# A nanobody against a cadherin domain of human Protocadherin Fat 4, worked step by step

Target, cadherin domain of human Protocadherin Fat 4: SRPVYSFDIPEDTIPGSLVAAILATDDDSGVNGEITYIVNEDDEDGIFFLNPITGVFNLTRLLDYEVQQYYILTVRAEDGGGQFTTIRVYFNILDVNDNPPIF

Starting nanobody: QVQLVETGGGLVQAGGSLRLSCAASGSISSINTMGWFRQAPGKEREFVATIYWIIGYPYYADSVKGRFTISRDNGKNMVYLQMHSLKPEDTAIYYCAASRGNSIRRAEYFDYWGQGTQVTVSS

Numbering runs sequentially along each chain. Structures and binding effects alike are computed by a model, not measured.

The site mixes three kinds of surface. Strand residues Thr36, Ile38, Val39 and Phe49, with Pro52 in a loop, offer mostly greasy ground. Glu41, Glu44 and Asp45 form an acidic stretch. Arg61 adds a positive charge. In the starting model, the binder's CDR2 covers the greasy part, while CDR3 reaches the acidic stretch and Arg61.

Each step asks what a mutation does to the baseline, the best design so far.

## Step 1: isoleucine 54 to phenylalanine, isoleucine 55 to tyrosine, tyrosine 109 to arginine

What happens when two CDR2 isoleucines become aromatic and a CDR3 tyrosine becomes charged?

Result: the triple variant is a poorer predicted binder, and the baseline stays. Ile54 packs on the target's Pro52 and Ile53, Ile55 on Thr36, Ile38 and Pro52, and Tyr109 on Glu44, Asp45 and Gly46. The model cannot place the variant reliably, so its new contacts are unknown. With three mutations together, no single one can be blamed.

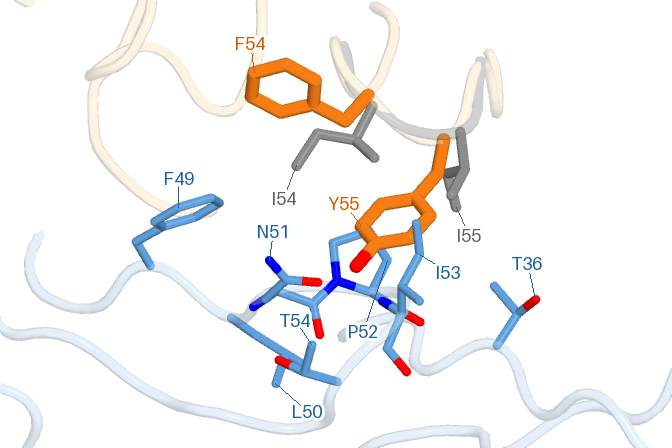
Isoleucine 55 to tyrosine and isoleucine 54 to phenylalanine, laid onto the earlier pose, with old side chains gray, new ones orange and target residues such as Phe49 and Pro52 blue. Dashes in these pictures mark polar contacts in a single prediction; the text follows the consensus of the predictions, so the two can differ.

## Step 2: tyrosine 52 to glutamine, serine 103 to glycine

Can CDR2 give up an aromatic ring while CDR3 gives up a small side chain?

Result: the pair is a better predicted binder and becomes the new baseline. Tyr52 packs on the target's Ile38; Gln52 packs on Pro52 instead. Ser103 has little contact, whereas Gly103 forms a backbone-to-backbone hydrogen bond with Asp45. Nearby, Asn102 now packs on Asp45 and Ile104 on Val39, while Ile55 leaves Ile38. The added polar contact in CDR3 may help, but the two mutations cannot be credited separately.

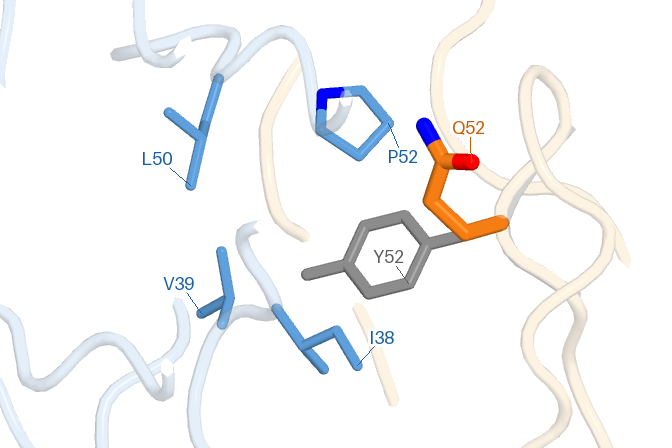
Tyrosine 52 to glutamine, beside the target's Ile38, Val39, Leu50 and Pro52.

## Step 3: isoleucine 55 to alanine, tyrosine 59 to asparagine, asparagine 102 to proline

What if two CDR2 side chains shrink and a CDR3 asparagine becomes proline?

Result: affinity is expected to fall sharply, so the step 2 design remains the baseline. Ile55 packs on the target's Thr36, Pro52 and Ile53. Tyr59 hydrogen-bonds to the backbone of Val39 and packs on Glu41. Asn102 is the busiest, with hydrogen bonds to Asp45, Phe48 and Leu50. No dependable pose shows what replaces these contacts. Proline's side chain cannot hydrogen-bond, a likely part of the loss, but the three mutations are not separated.

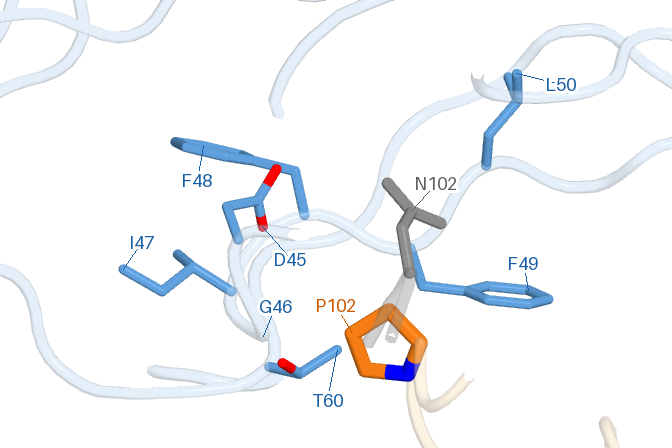
Asparagine 102 to proline, beside the target's Asp45, Phe48, Phe49 and Leu50.

## Step 4: tyrosine 57 to phenylalanine

What does removing one hydroxyl group from CDR2 do?

Result: the variant is a far poorer predicted binder, and the baseline is unchanged. Tyr57 packs on the target's Ile38 and hydrogen-bonds to Arg76. Phenylalanine keeps the ring but cannot make that bond, which probably accounts for some of the loss. The variant's own pose is too uncertain to read.

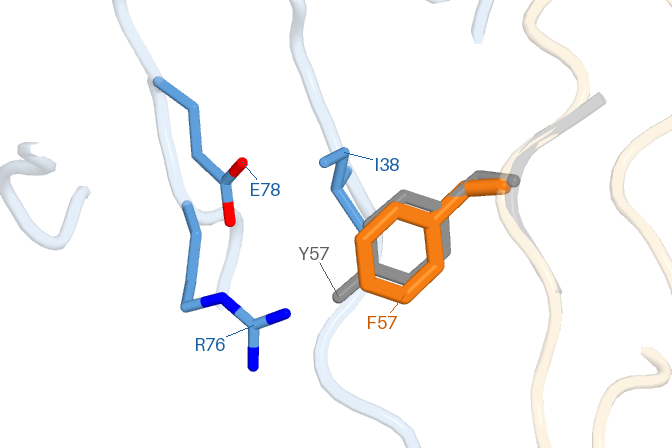
Tyrosine 57 to phenylalanine, laid onto the earlier pose, beside the target's Ile38, Arg76 and Glu78.

## Step 5: arginine 100 to threonine

Does CDR3 do better with a small, neutral side chain here?

Result: this mutation is expected to reduce affinity greatly, and it is not kept. The outcome is surprising, because Arg100 sits near the target's Arg61, a like charge that threonine would remove. The contacts do not explain the drop, and the model offers no firm placement for Thr100.

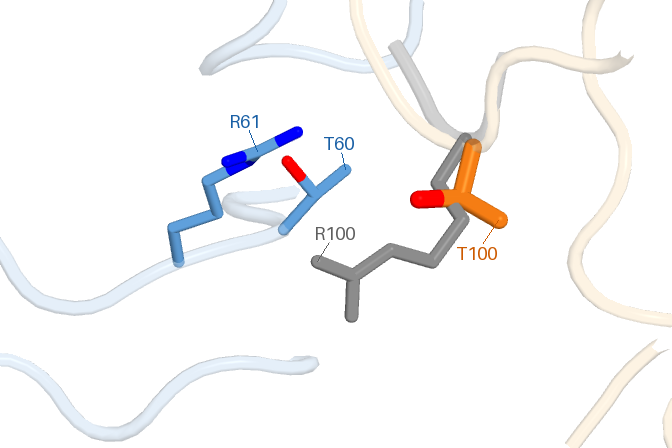
Arginine 100 to threonine, laid onto the earlier pose, beside the target's Thr60 and Arg61.

## Step 6: asparagine 102 to glutamine

Will a longer side chain with the same amide group serve as well in CDR3?

Result: no; glutamine makes a far poorer predicted binder, and the baseline holds. Asn102 bonds through its side chain to the target's Asp45 and to the backbones of Phe48 and Leu50, and it also packs on Val39. Glutamine has the same polar group on a longer chain, so the extra length may disturb this tight network. Its actual contacts cannot be modelled with confidence.

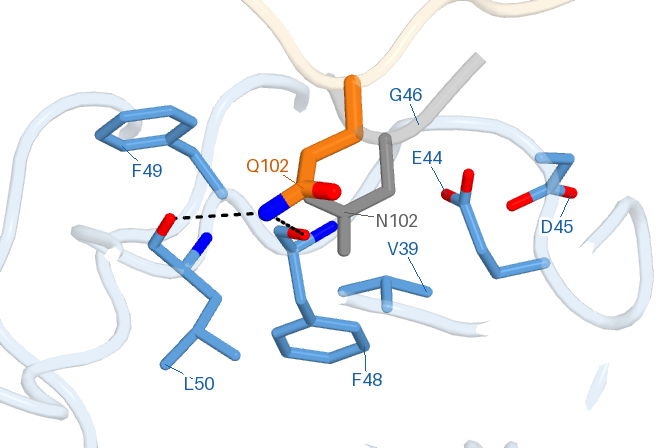
Asparagine 102 to glutamine, beside the target's Val39, Asp45, Phe48 and Leu50.

## Step 7: tyrosine 59 to isoleucine

Can a purely greasy side chain stand in for tyrosine at the end of CDR2?

Result: predicted binding is far weaker, and the mutation is dropped. Tyr59 hydrogen-bonds to the backbone of the target's Val39 and packs on Glu41. Isoleucine's side chain cannot form a hydrogen bond, which likely costs the design here. Where Ile59 would settle remains unclear.

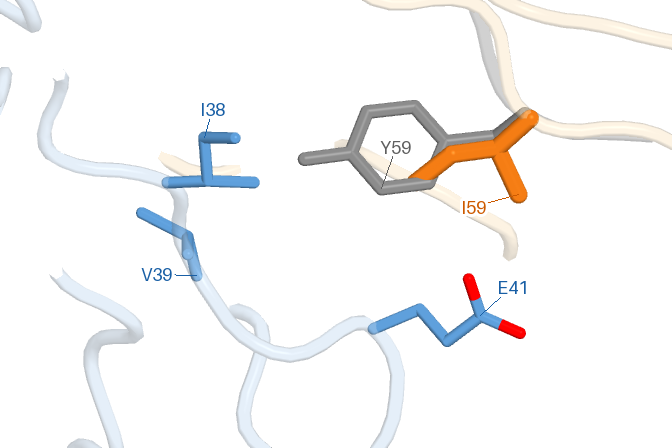
Tyrosine 59 to isoleucine, laid onto the earlier pose, beside the target's Ile38, Val39 and Glu41.

## Step 8: arginine 105 to glutamate

What follows from reversing a charge in the middle of CDR3?

Result: a large loss of affinity is expected, and the baseline stands. Arg105 makes salt bridges with the target's Glu41 and Asp42, and its backbone bonds to Glu44. Glutamate would set negative charge against negative charge, so repulsion is the probable cause. The model finds no convincing arrangement for the variant.

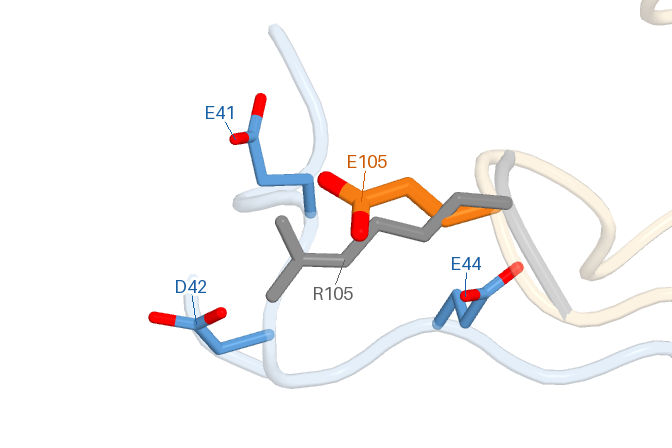
Arginine 105 to glutamate, laid onto the earlier pose, beside the target's Glu41, Asp42 and Glu44.

## Step 9: aspartate 111 to tryptophan

Could a large aromatic side chain replace the acid near the end of CDR3?

Result: the tryptophan variant is a far poorer predicted binder and goes no further. Asp111 forms a salt bridge with the target's Arg61. Tryptophan carries no charge to keep that pairing, which fits the drop. Any packing it might offer in return is not reliably modelled.

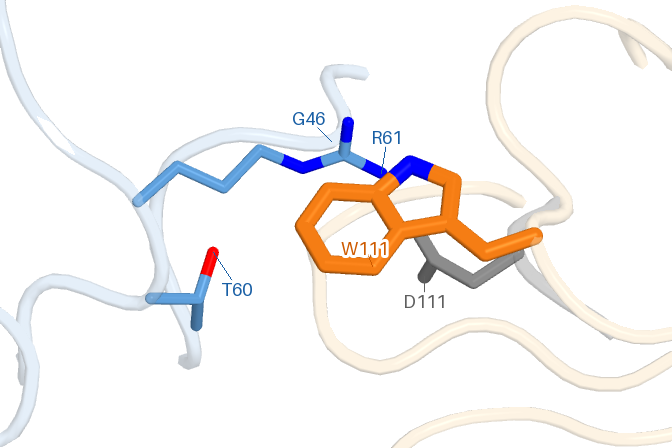
Aspartate 111 to tryptophan, laid onto the earlier pose, beside the target's Gly46, Thr60 and Arg61.

## Step 10: asparagine 32 to aspartate, isoleucine 54 to leucine, asparagine 102 to isoleucine

How does the baseline take one mutation in each CDR?

Result: the combination is expected to lower affinity severely, and the baseline does not move. Asn32 packs on the target's Phe49, and Ile54 on Phe49, Pro52 and Ile53. Asn102 holds its hydrogen bonds to Asp45, Phe48 and Leu50, which isoleucine's side chain cannot make. That loss may matter most, but the trio hides each share, and the new pose is unresolved.

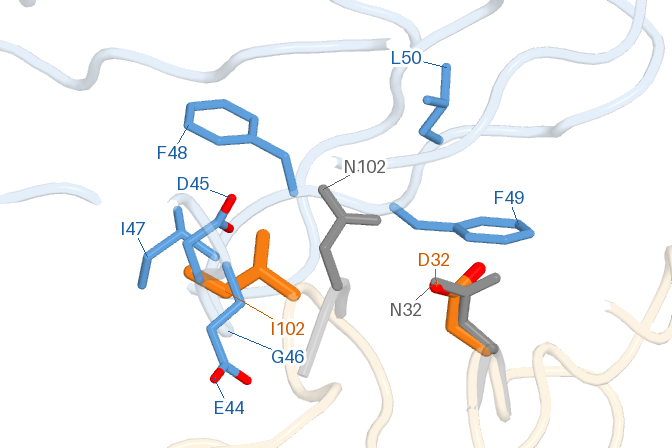
Asparagine 102 to isoleucine and asparagine 32 to aspartate, laid onto the earlier pose, beside target residues including Asp45, Phe48 and Phe49.

## Step 11: isoleucine 55 to tyrosine, arginine 100 to threonine

Does threonine 100 fare differently when tyrosine 55 accompanies it?

Result: the pair is a far poorer predicted binder, so neither mutation is adopted. Ile55 packs on the target's Thr36, Pro52 and Ile53, while Arg100 lies close to the like-charged Arg61. Threonine 100 alone already brings a large loss in step 5, so this result says little about tyrosine 55. No trustworthy pose is available to add detail.

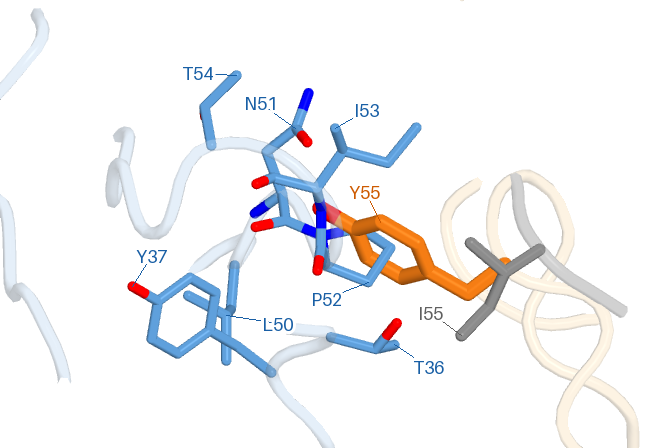
Isoleucine 55 to tyrosine, laid onto the earlier pose, beside the target's Thr36, Asn51, Pro52 and Ile53.

## Step 12: tyrosine 109 to lysine

Is a positive charge useful where CDR3 meets the target's acidic loop?

Result: lysine is expected to reduce affinity by a wide margin, and tyrosine stays. Tyr109 packs on the target's Glu44, Asp45 and Gly46. Lysine's charge looks suited to the two acids, but it lacks the aromatic ring, and losing that surface may cost more. The variant's contacts cannot be determined.

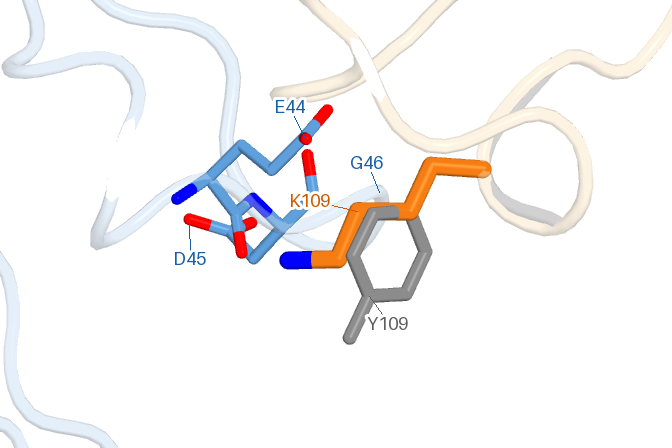
Tyrosine 109 to lysine, laid onto the earlier pose, beside the target's Glu44, Asp45 and Gly46.

## Step 13: arginine 100 to threonine, isoleucine 104 to leucine

What if threonine 100 comes with a subtle reshaping of a greasy CDR3 side chain?

Result: the double variant is a far poorer predicted binder, leaving the baseline in place. Ile104 packs on the target's Val39, Glu41 and Glu44, and its backbone bonds to Glu44. Leucine is just as greasy but differently branched. Since threonine 100 alone does badly in step 5, leucine's effect stays hidden, and the pose is not settled.

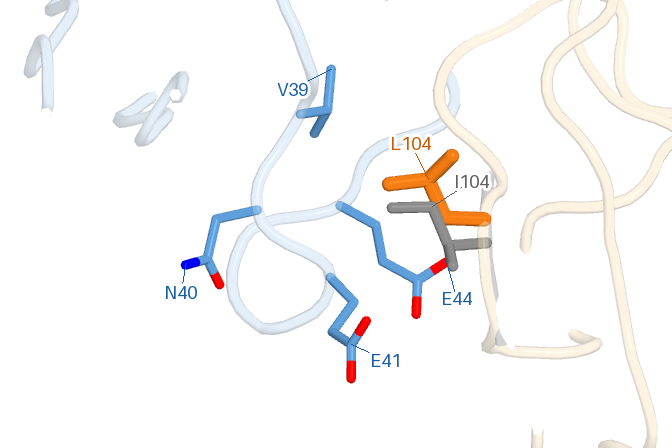
Isoleucine 104 to leucine, laid onto the earlier pose, beside the target's Val39, Asn40, Glu41 and Glu44.

## Step 14: isoleucine 55 to tyrosine, isoleucine 104 to leucine

How do the tyrosine in CDR2 and the leucine in CDR3 behave together?

Result: predicted affinity drops heavily, and the step 2 design is still the baseline. The isoleucines being replaced pack on the target's Thr36, Pro52 and Ile53 from position 55, and on Val39, Glu41 and Glu44 from position 104. Both replacements can still pack, so the old contacts do not explain the size of the loss. The model has no secure pose for the pair.

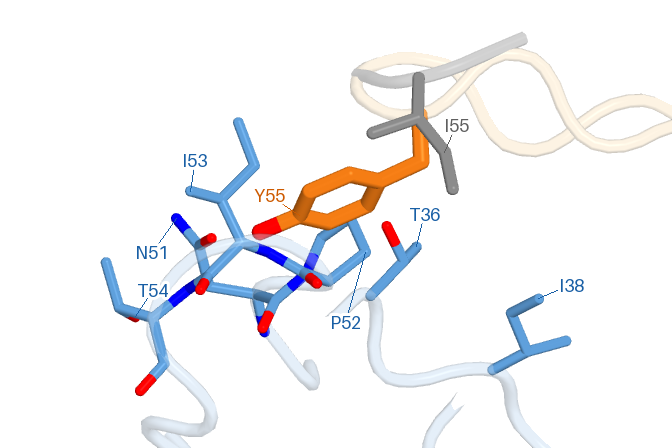
Isoleucine 55 to tyrosine, laid onto the earlier pose, beside the target's Thr36, Ile38, Asn51 and Pro52.

## Step 15: isoleucine 55 to tyrosine, asparagine 102 to glycine, isoleucine 104 to leucine

What changes when glycine 102 joins the pair from step 14?

Result: the triple variant is a better predicted binder and becomes the new baseline. The whole pose shifts. Tyr55 packs on the target's Phe49, Asn51 and Pro52. Gly102 gives up the asparagine's side-chain bonds, but its backbone bonds to Gly46 and Thr60. Leu104 keeps its backbone bond to Glu44 and packs on Phe49. Gln52 gains a side-chain bond to the backbone of Leu50, while Ile54 loses its packing. Compared with step 14, glycine is the only difference, so it makes the trio work; having no side chain, it may let CDR3 sit closer.

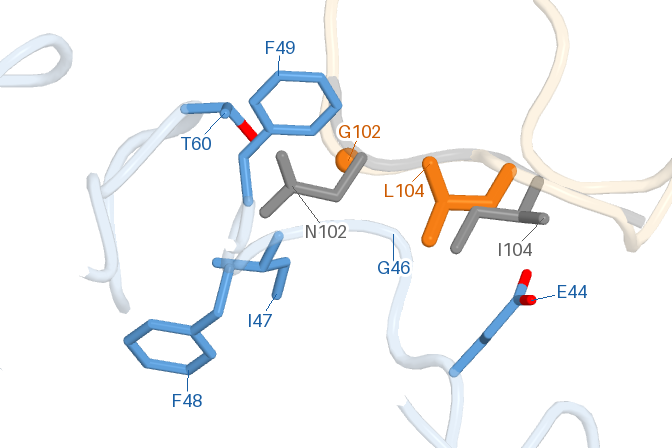
Asparagine 102 to glycine and isoleucine 104 to leucine, with the old binder laid onto the new pose, beside target residues including Gly46, Phe49 and Thr60.

## Step 16: arginine 100 to threonine

Does this mutation behave the same way on the shifted baseline?

Result: here threonine is expected to enhance affinity, and the variant becomes the new baseline. Arg100 has only slight contact with the target's Thr60 and Arg61. Thr100 hydrogen-bonds to Arg61, through its backbone and in a further bond. A small polar side chain seems to suit Arg61 in this pose, whereas the same mutation fails in step 5. The surroundings decide its value.

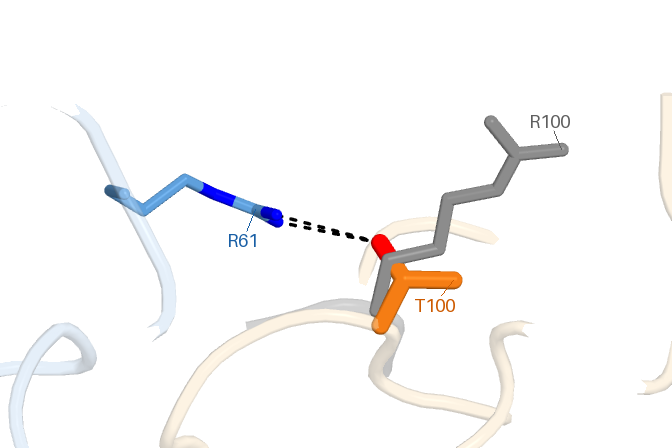
Arginine 100 to threonine, beside the target's Arg61.

## Step 17: tyrosine 59 to arginine, arginine 105 to valine

Can the positive charge move from CDR3 to CDR2?

Result: the swap is a poorer predicted binder, and the step 16 design remains the baseline. Arg59 does gain a salt bridge with the target's Glu41 and a bond to the backbone of Val39, where Tyr59 had little contact. Val105 keeps its backbone bond to Glu44 but loses the arginine's salt bridge with Glu44 and its bond to the Val39 backbone. Gln52 and Thr100 each lose a hydrogen bond too. The gains apparently do not cover the losses.

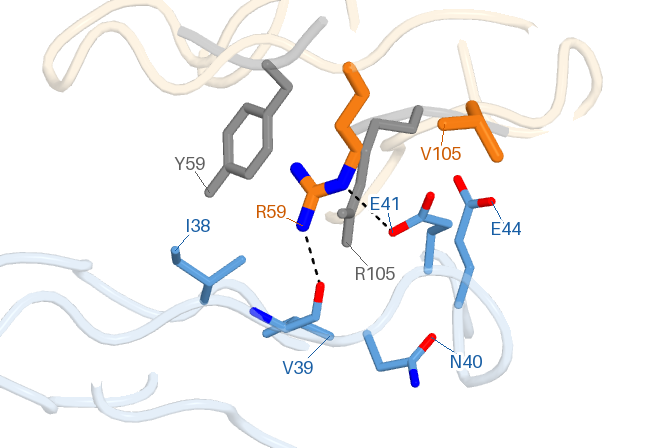
Arginine 105 to valine and tyrosine 59 to arginine, beside the target's Val39, Glu41 and Glu44.

## Step 18: threonine 33 to isoleucine, glutamine 52 to phenylalanine

Would greasier side chains in CDR1 and CDR2 suit the greasy ground around Phe49?

Result: the pair is a far poorer predicted binder, and the baseline is kept. Thr33 has only marginal contact with the target's Phe49. Gln52 packs on Phe49 and Pro52 and bonds to the backbone of Leu50. Phenylalanine's side chain cannot make that bond, a plausible cause, though the mutations are not separated and the new pose is doubtful.

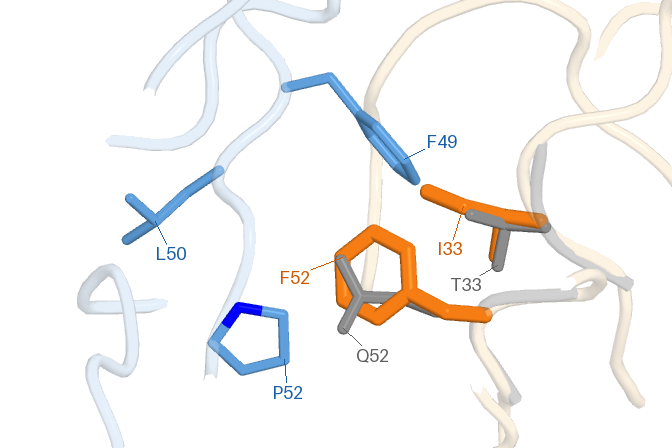
Glutamine 52 to phenylalanine and threonine 33 to isoleucine, laid onto the earlier pose, beside the target's Phe49, Leu50 and Pro52.

## The best design

The overall best is the step 16 design. It carries glutamine 52, tyrosine 55, threonine 100, glycine 102, glycine 103 and leucine 104, and is a far better predicted binder than the starting nanobody.

Final design: QVQLVETGGGLVQAGGSLRLSCAASGSISSINTMGWFRQAPGKEREFVATIQWIYGYPYYADSVKGRFTISRDNGKNMVYLQMHSLKPEDTAIYYCAASTGGGLRRAEYFDYWGQGTQVTVSS

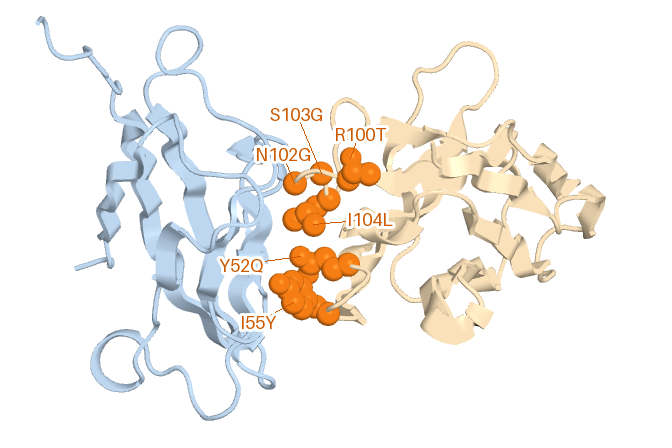
The whole final complex, with the target pale blue, the binder pale orange and the side chains that differ from the start as orange spheres.

## What this target wants from a binder

The predictions favor a CDR2 that mixes aromatic and polar groups over the target's Phe49 and Pro52. Tyr55 packs there, though it succeeds only alongside glycine 102 and leucine 104. Gln52 adds a bond to the Leu50 backbone, and phenylalanine in its place is part of a failed pair. Tyr57 should keep its hydroxyl, on the evidence of the earlier pose.

In CDR3, position 105 favors arginine, facing Glu41 and Glu44. Glutamate there does badly alone, and valine does badly in a pair. Arg106, never varied, also contacts this acidic stretch. Position 109 favors tyrosine over lysine, despite the acids nearby. Position 111 favors an acid, to pair with Arg61.

Position 102 depends on the pose. Asparagine suits the earlier one, where glutamine fails alone and proline and isoleucine fail in combinations; glycine suits the shifted one. Threonine 100 likewise helps only after the shift.

The things to avoid are negative charge facing the acidic stretch, loss of the charge that pairs with Arg61, and greasy replacements for side chains that hydrogen-bond. A mutation that fails on one baseline also deserves another try once the pose has changed.